The target was the carrier domain of the nonribosomal peptide synthetase vlms from Lecanicillium sp.

Target sequence: SSMSTVEQELRQIWSKVLDVPLRSVTYSANFFSLGGDSITAMQVVSACRARGIIVTVRKVLDCQTIPQLALAAESQA

Starting nanobody (VHH), numbered sequentially along the chain: QVQLQESGGGLVQAGGSLRLSCAAAGRTEGIDLIGWFRQAPGKEREFVGTMLLEGGEPYYADSVKGRFIISRDNAKNTVYLQMNSLKPEDTAVYYCAAFIWGGSSDFFYTYWGQGTQVTVSS

Co-folded model of the target and the binder:
């Protein structure tokens, strides 16, 4: 199945913040296994806000895959 | 372009309290989050807590949850870390950090303060 728009944006954000190829940020990829930590989690939150995606640091750290985080995300629009 | 200065550190007996301040100056209008971190001698830097400046609830590391409270004074561009029920293991240099996404670009910035020493004696 195809990824949602939010899932696609989160993949791009993770790729940029974690400095990994976009192809590595699969549907099942784990934030921490890709090298994520508390600092990068805060960078993800900041990058999400710039794209109108509302997530908290807790959600980024607790929702360890793209689909999980996308489900927890809220839109400002 | 953001300058952060921590203050309020010092020596305190176990069980006591301290309030740290993180004052932001410069181009502060784009700051998304302020985070608190600490580093004890010989240990790696440890996350303490963070606050989303536009209305989010603070988030805390398990080791400080229930004892530390992050708050903000919007008028003064200052974030506080209220530290209660202090323990000797809370002894560390405490740092604040500001997290900013660079507008419509894919650039992001993290700015760090110089740190303030907290020492908790038994």
């Amino acid at each position: 199945s195809s990824m949602s728009t939010v899932e696609q944006e989160l993949r791009q954000i993770w790729s940029k913040v974690l400095d990994v190829p976009l192809r590595s940020v699969t549907y099942s990829a784990n934030f921490f296994s890709l090298g994520g930590d508390s600092i990068t989690a805060m960078q993800v939150v900041s990058a999400c806000r710039a794209r109108g995606i509302i997530v908290t640091v807790r959600k980024v750290l607790d929702c360890q895959t793209i689909p999980q985080l996308a489900l927890a995300a809220e839109s400002q629009a | 372009q953001v300058q952060l200065q921590e203050s309020g550190g010092g020596l305190v007996q176990a069980g006591g309290s301290l309030r740290l301040s993180c004052a932001a100056a410069g181009r502060t209008e784009g700051i998304d989050l302020i985070g608190w971190f600490r580093q004890a001698p010989g240990k790696e830097r440890e996350f303490v807590g963070t606050m989303l400046l536009e209305g989010g609830e603070p988030y805390y590391a398990d080791s400080v949850k229930g004892r530390f409270i992050i708050s903000r004074d919007n008028a003064k561009n200052t974030v506080y870390l209220q530290m209660n029920s202090l323990k000797p293991e809370d002894t560390a240099v405490y740092y604040c950090a500001a997290f900013i996404w660079g507008g419509s670009s894919d650039f992001f910035y993290t700015y760090w303060g110089q740190g303030t020493q907290v020492t908790v004696s038994s």

All structures and outcomes here were computed rather than measured, so every statement about binding is a prediction from a modeled interface.

Round 1 made the replacement Y59N in CDR2 of the starting nanobody, which served as the first reference. The tyrosine had rested against target V57, R58 and L61. The predicted effect of Y59N on binding was strongly detrimental. The variant could not be placed on the target with confidence, probably because a short, polar asparagine cannot cover the largely nonpolar patch that the ring had covered.

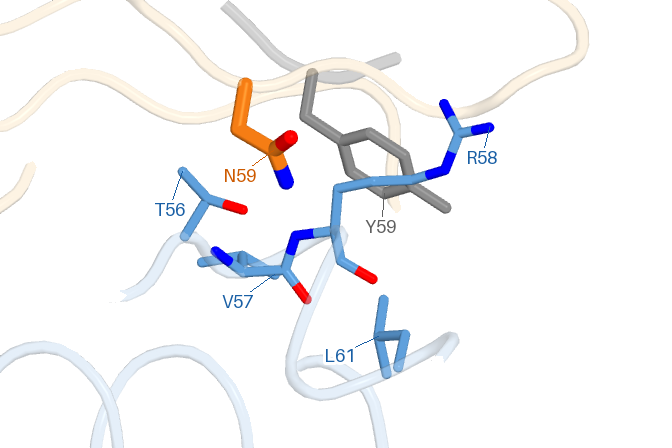
Y59N is shown beside target V57, R58 and L61, with the old side chain in gray, the new one in orange and target residues in blue. These views use one predicted model apiece and draw its polar contacts as dashes; only those that persist from model to model count as bonds in the text.

Round 2 introduced T110Q in CDR3, where the threonine had formed a hydrogen bond with target Q43. The change seemed to hurt predicted binding, and no reliable pose emerged. Glutamine can also form hydrogen bonds, but its greater length may have put its polar group in the wrong place.

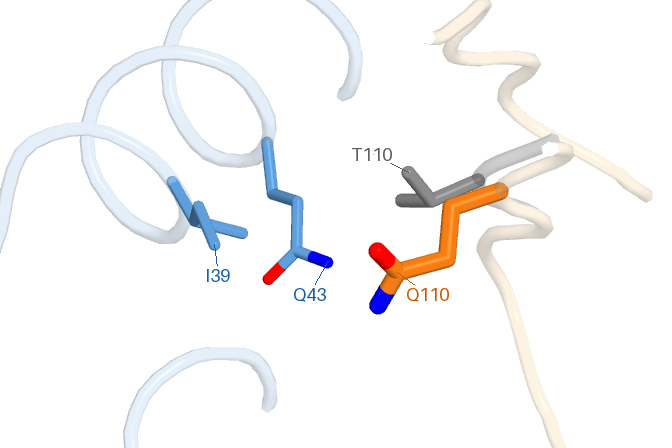
T110Q is shown with target I39 and Q43.

Round 3 combined L33D+F108M. In CDR1, L33 had packed against target M42, V45 and S46, while F108 in CDR3 had lain against target K16, V17 and Q43. Computationally, this binder bound far less favorably than the reference. Its position on the target was uncertain. A carboxylate beside methionine and valine would be costly to strip of water, and methionine lacks the flat face of phenylalanine, so either replacement could have been responsible.

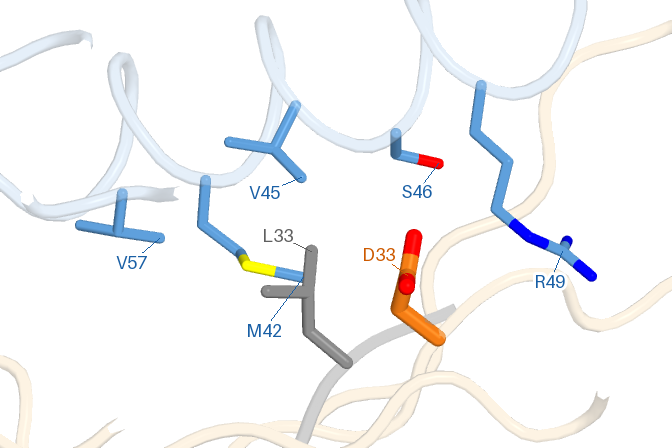
L33D is shown among target M42, V45, S46 and R49.

Round 4 altered CDR3 with F99Y+W101K. F99 had contacted target I39, M42 and Q43. W101 had covered target S46, A47 and A50, with a backbone hydrogen bond to S46. The modeled effect of the pair on binding was strongly detrimental, and the complex had no well-defined arrangement. The added hydroxyl may have fitted poorly near nonpolar side chains, or lysine may have been a poor substitute for a broad ring over the target's alanines.

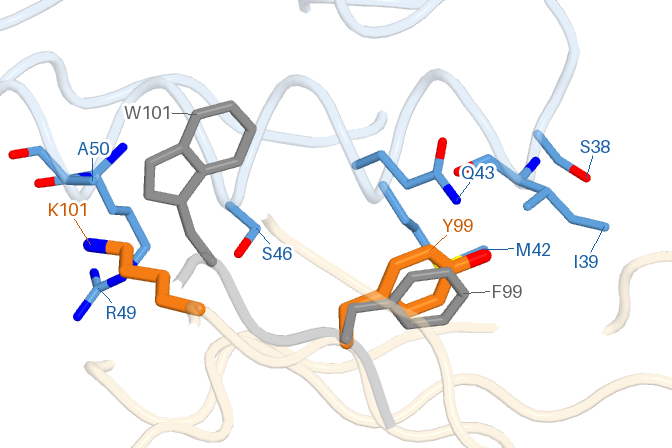
F99Y+W101K is overlaid on the reference pose near target I39, M42, Q43, S46 and A50.

Round 5 paired D32Y+L33R in CDR1. D32 had lain against target S46 and R49, forming a hydrogen bond with the serine and a salt bridge with the arginine, and L33 had touched target M42, V45 and S46. The change seemed to hurt predicted binding severely. No dependable pose was found. Removing an acid and adding a base near target R49 plausibly turned attraction into repulsion, although the added bulk could also have mattered.

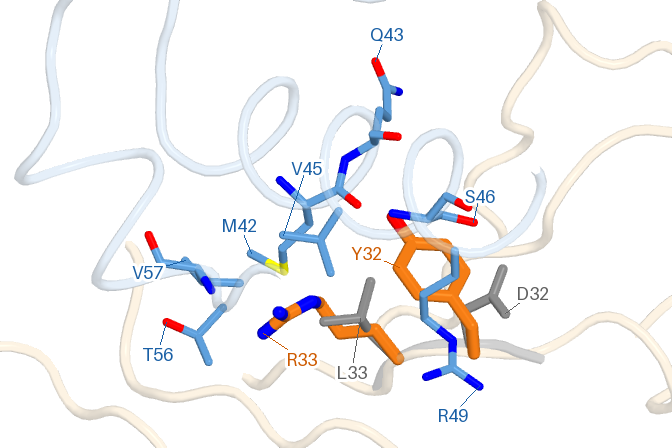
D32Y+L33R is overlaid on the reference pose beside target M42, V45, S46 and R49.

Round 6 tested D32E+Y59G, changing the aspartate that engaged target S46 and R49 and the tyrosine that covered target V57, R58 and L61. Computationally, the variant bound much less favorably than the reference, and its placement was unresolved. Glutamate kept the charge with a longer reach, whereas glycine removed the side chain entirely. Given round 1, loss of the ring could suffice as an explanation, leaving the effect of D32E unknown.

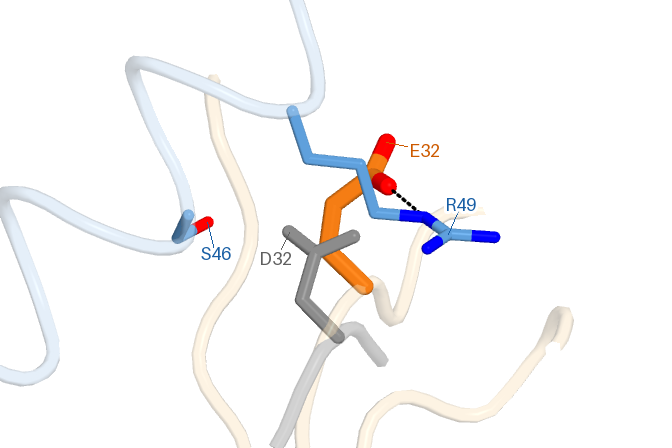
D32E is shown with target S46 and R49.

Round 7 made the replacements L33F+L52T. L33 had met target M42, V45 and S46, and L52 in CDR2 had leaned on target R49. Their predicted effect on binding was detrimental. F33 still touched target M42 and V45 but not S46, and T52 only grazed target R49. In CDR3, F99 lost contact with target Q43, W101 lost its backbone hydrogen bond to target S46, and D106 lost its salt bridge with target R51. The larger ring may have shifted the binder, while the shorter threonine offered the arginine little.

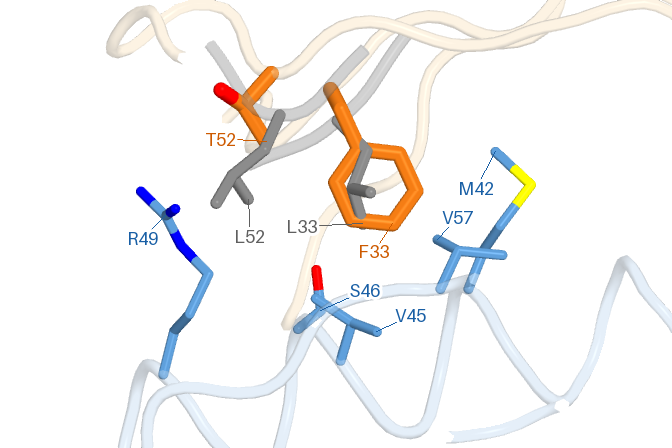
L33F+L52T is shown with target M42, V45, S46 and R49.

Round 8 changed the same CDR1 leucine, the partner of target M42, V45 and S46, through L33K alone. The change seemed to hurt predicted binding greatly, and the model could not settle on a pose. This isolated position 33 as sensitive. Variants bearing either charge there had fared very poorly, suggesting that the target's methionine and valine called for a nonpolar neighbor.

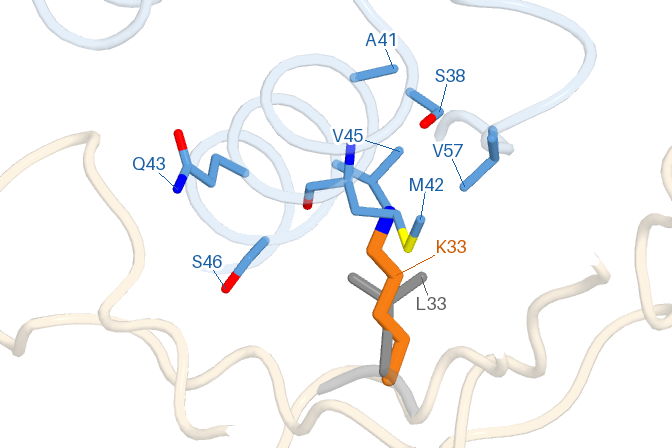
L33K is overlaid on the reference pose near target M42, V45 and S46.

Round 9 replaced both F99 and F108 in CDR3 with F99Q+F108V. The first ring had touched target I39, M42 and Q43, and the second target K16, V17 and Q43. Computationally, this binder compared very unfavorably with the reference. It lacked a trustworthy bound structure. Glutamine brought polarity to a mostly nonpolar site and valine had much less reach, so the pair probably gave up too much hydrophobic packing.

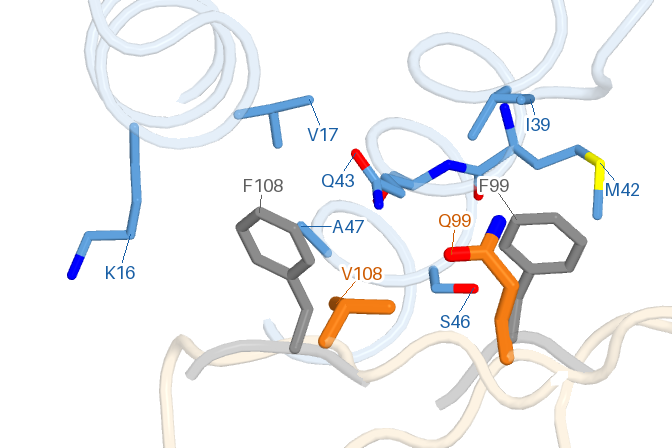
F99Q+F108V is shown with target K16, V17, I39, M42 and Q43.

Round 10 combined E54Q+F99I. E54 in CDR2 had packed against target R49 and formed a salt bridge with it, and F99 had contacted target I39, M42 and Q43. The predicted effect on binding was favorable, and the variant became the reference. Q54 stayed against target R49 without the salt bridge, and I99 retained target M42 and Q43 but not I39. Framework F47 lost contact with target M42, and W101 lost both its packing and its hydrogen bond with target S46. These losses did not explain the improvement. A compact, branched side chain may have fitted position 99 better, but neither replacement was tested alone.

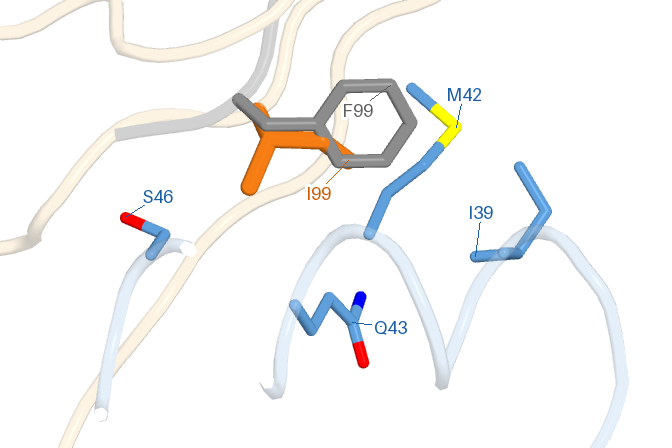
F99I is shown with target I39, M42, Q43 and S46.

Round 11 introduced Y59W+T110S into the new reference. Y59 had covered target V57, R58 and L61, and T110 had been hydrogen bonded to target Q43. The change seemed to hurt predicted binding badly, leaving the pose in doubt. Both replacements were chemically conservative, but tryptophan may have been too wide, or serine may have lacked the branching that oriented the threonine hydroxyl.

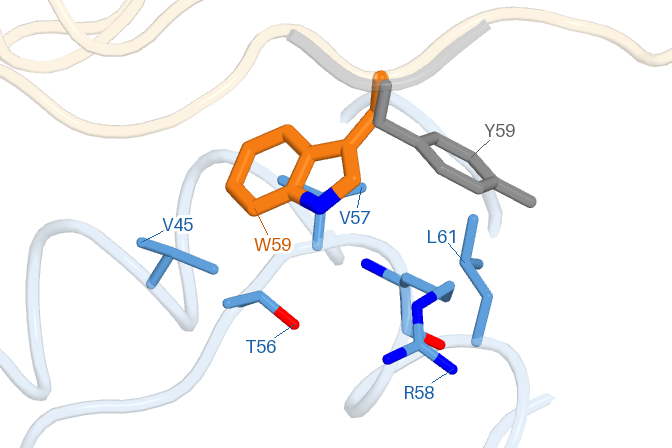
Y59W is overlaid on the reference pose beside target V57, R58 and L61.

Round 12 tested L52D+G103K. L52 had rested on target R49, whereas G103 in CDR3 had made no consistent contact with the target. Computationally, the variant bound favorably compared with the reference and replaced it, carrying E54Q+F99I along. D52 formed a salt bridge with target R49, while K103 still had no stable partner. The new charge pair was the likelier source of the gain, although an effect of lysine on the loop's shape could not be excluded.

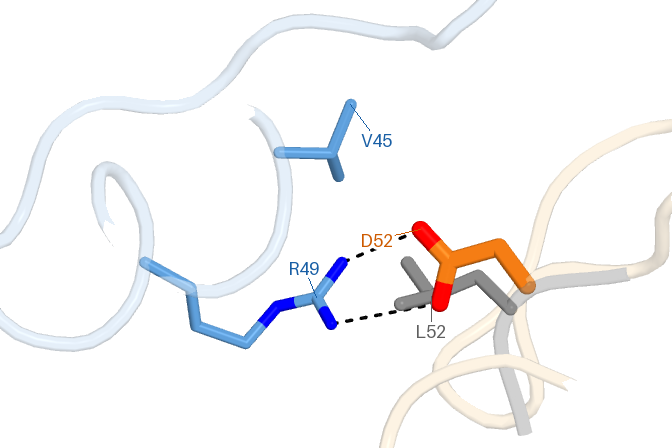
L52D is shown with target V45 and R49.

Round 13 made the replacements Q54N+I99L. Q54 had touched target R49, and I99 had touched target M42 and Q43. The modeled effect on binding was strongly detrimental. Both new residues kept those partners, and CDR3 even gained a salt bridge from D106 to target K16 and a contact from F108 to target A47. However, L33 came away from target V45 and S46, and framework F37 from target M42. A small change in side-chain length or branching may have tilted the binder, trading central nonpolar packing for less useful contacts at the edge.

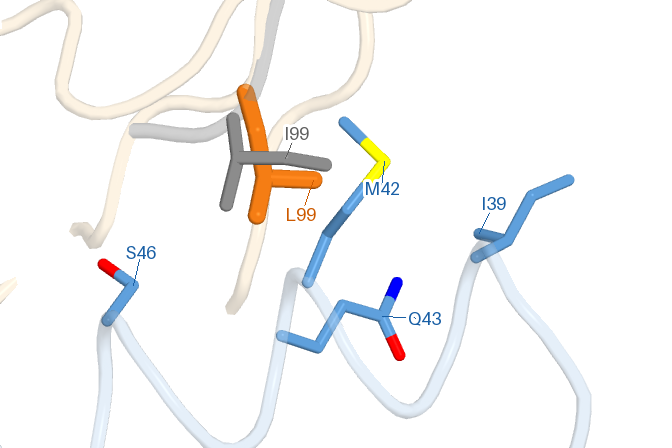
I99L is shown with target I39, M42, Q43 and S46.

Round 14 introduced I100P in CDR3, where the isoleucine had only brushed target S46. The change seemed to help predicted binding, and the proline was kept in the new reference. The backbones of P100 and G102 both formed hydrogen bonds with target S46, I99 reached target I39, and K103 settled against target A50. In exchange, L33 lost target S46, W101 lost target A50, and D106 lost a salt bridge with target R51. Proline restricts the backbone, so it probably held the loop in a shape suited to the target helix.

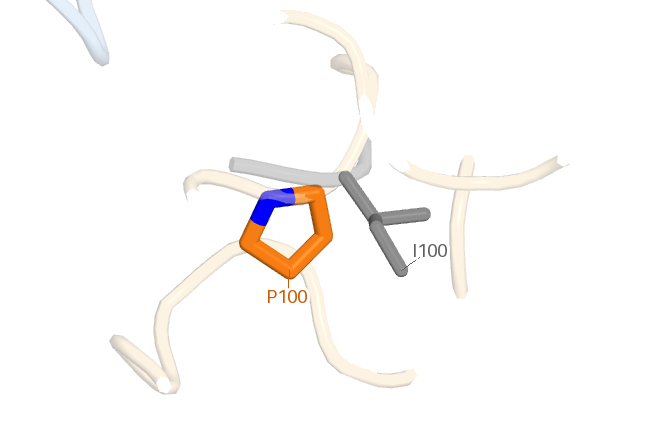
I100P is shown with no target residue near enough to be drawn.

Round 15 returned to the CDR2 tyrosine over target V57, R58 and L61 with Y59R. Computationally, this binder bound far less favorably than the reference, and no convincing pose was obtained. Arginine may have been repelled by target R58. Since variants with asparagine, glycine and tryptophan had also fared badly, the broader inference was that this patch favored the particular size and shape of tyrosine.

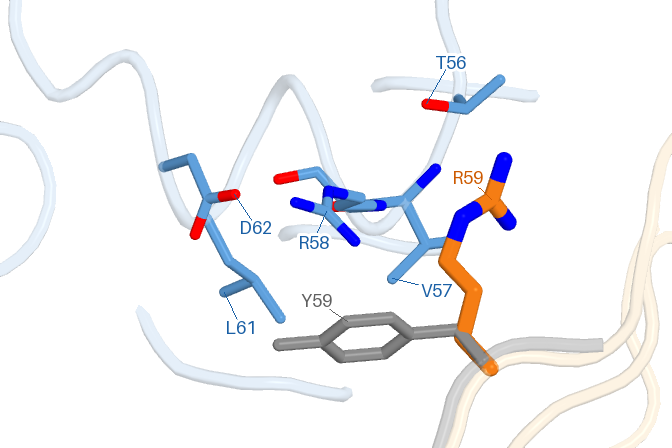
Y59R is overlaid on the reference pose near target V57, R58, L61 and D62.

Round 16 paired G35F+D52N. G35 in CDR1 had made only marginal contact with target M42, and D52 had formed a salt bridge with target R49. The predicted effect on binding was strongly detrimental, with the binder's placement left unclear. Asparagine removed the charge pairing, and phenylalanine may have crowded target M42. Because earlier designs had docked with an uncharged leucine at position 52, crowding was a plausible contributor, though the two effects were not separated.

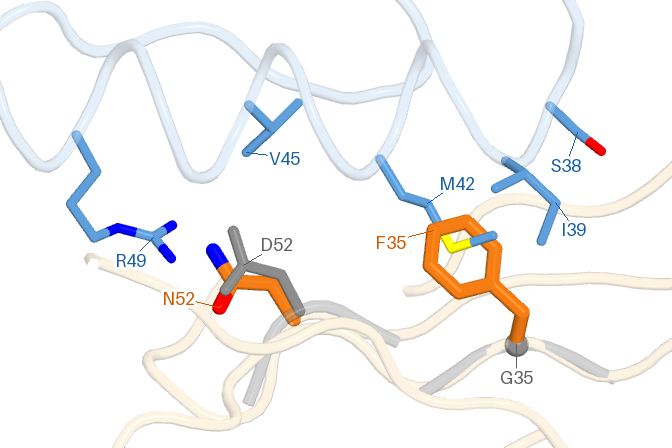
G35F+D52N is overlaid on the reference pose near target I39, M42, V45 and R49.

Round 17 made the replacement K103L in CDR3, where the lysine had lain against target A50. The change seemed to do little to predicted binding, and the reference was retained. Leucine touched the same alanine, suggesting that this contact relied on the hydrocarbon portion of the side chain and not on its charge.

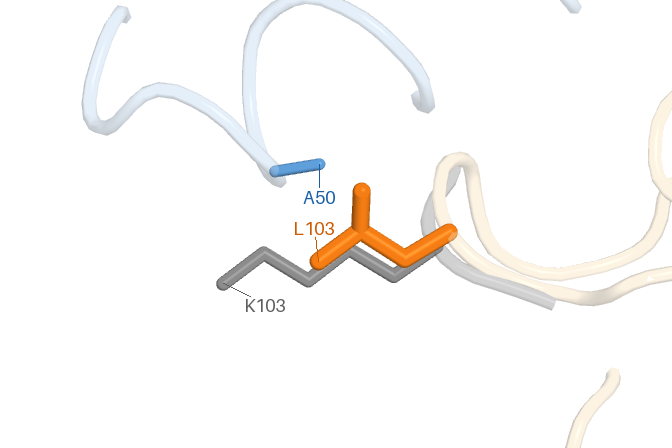
K103L is shown with target A50.

The best design was therefore that of round 14, carrying L52D+E54Q+F99I+I100P+G103K. It had a confidently modeled interface and was predicted to bind far better than the starting nanobody.

Final sequence: QVQLQESGGGLVQAGGSLRLSCAAAGRTEGIDLIGWFRQAPGKEREFVGTMDLQGGEPYYADSVKGRFIISRDNAKNTVYLQMNSLKPEDTAVYYCAAIPWGKSSDFFYTYWGQGTQVTVSS

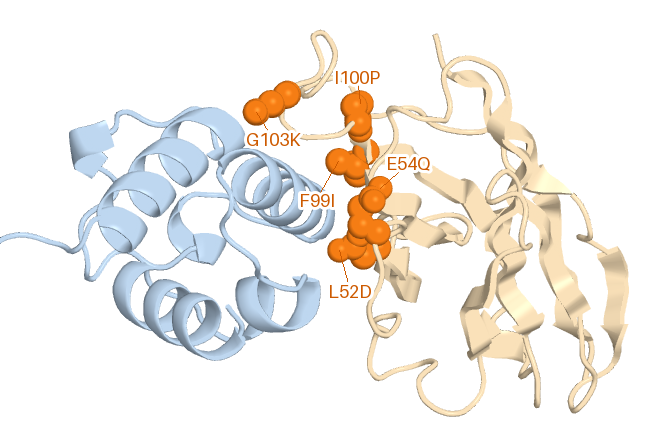
The final complex is shown with the target in pale blue, the binder in pale orange and the side chains that differ from the start as orange spheres.

Overall, the predictions favored close nonpolar packing around target I39, M42 and V45, supplied by binder L33 and I99 with framework F37 and W112. They also favored tyrosine at binder position 59 over target V57, R58 and L61. Target R49 was best met by the acidic D32 and D52, with a neutral Q54 alongside. Target S46 took hydrogen bonds from binder D32 and from the CDR3 backbone, helped by proline at position 100. Binder F107 covered target V17, Q43 and A47, and F108 covered target K16 and V17, while position 103 accepted either lysine or leucine against target A50.

The predictions disfavored charge at binder position 33, every tested substitute for Y59, and glutamine in place of T110. Paired replacements suggested, less directly, avoiding polar groups at binder position 99, bulk at position 35, and loss of the acids facing target R49 or the ring at position 108. Even conservative exchanges accompanied large predicted losses, so this target appeared to favor an exact fit as well as the appropriate chemistry.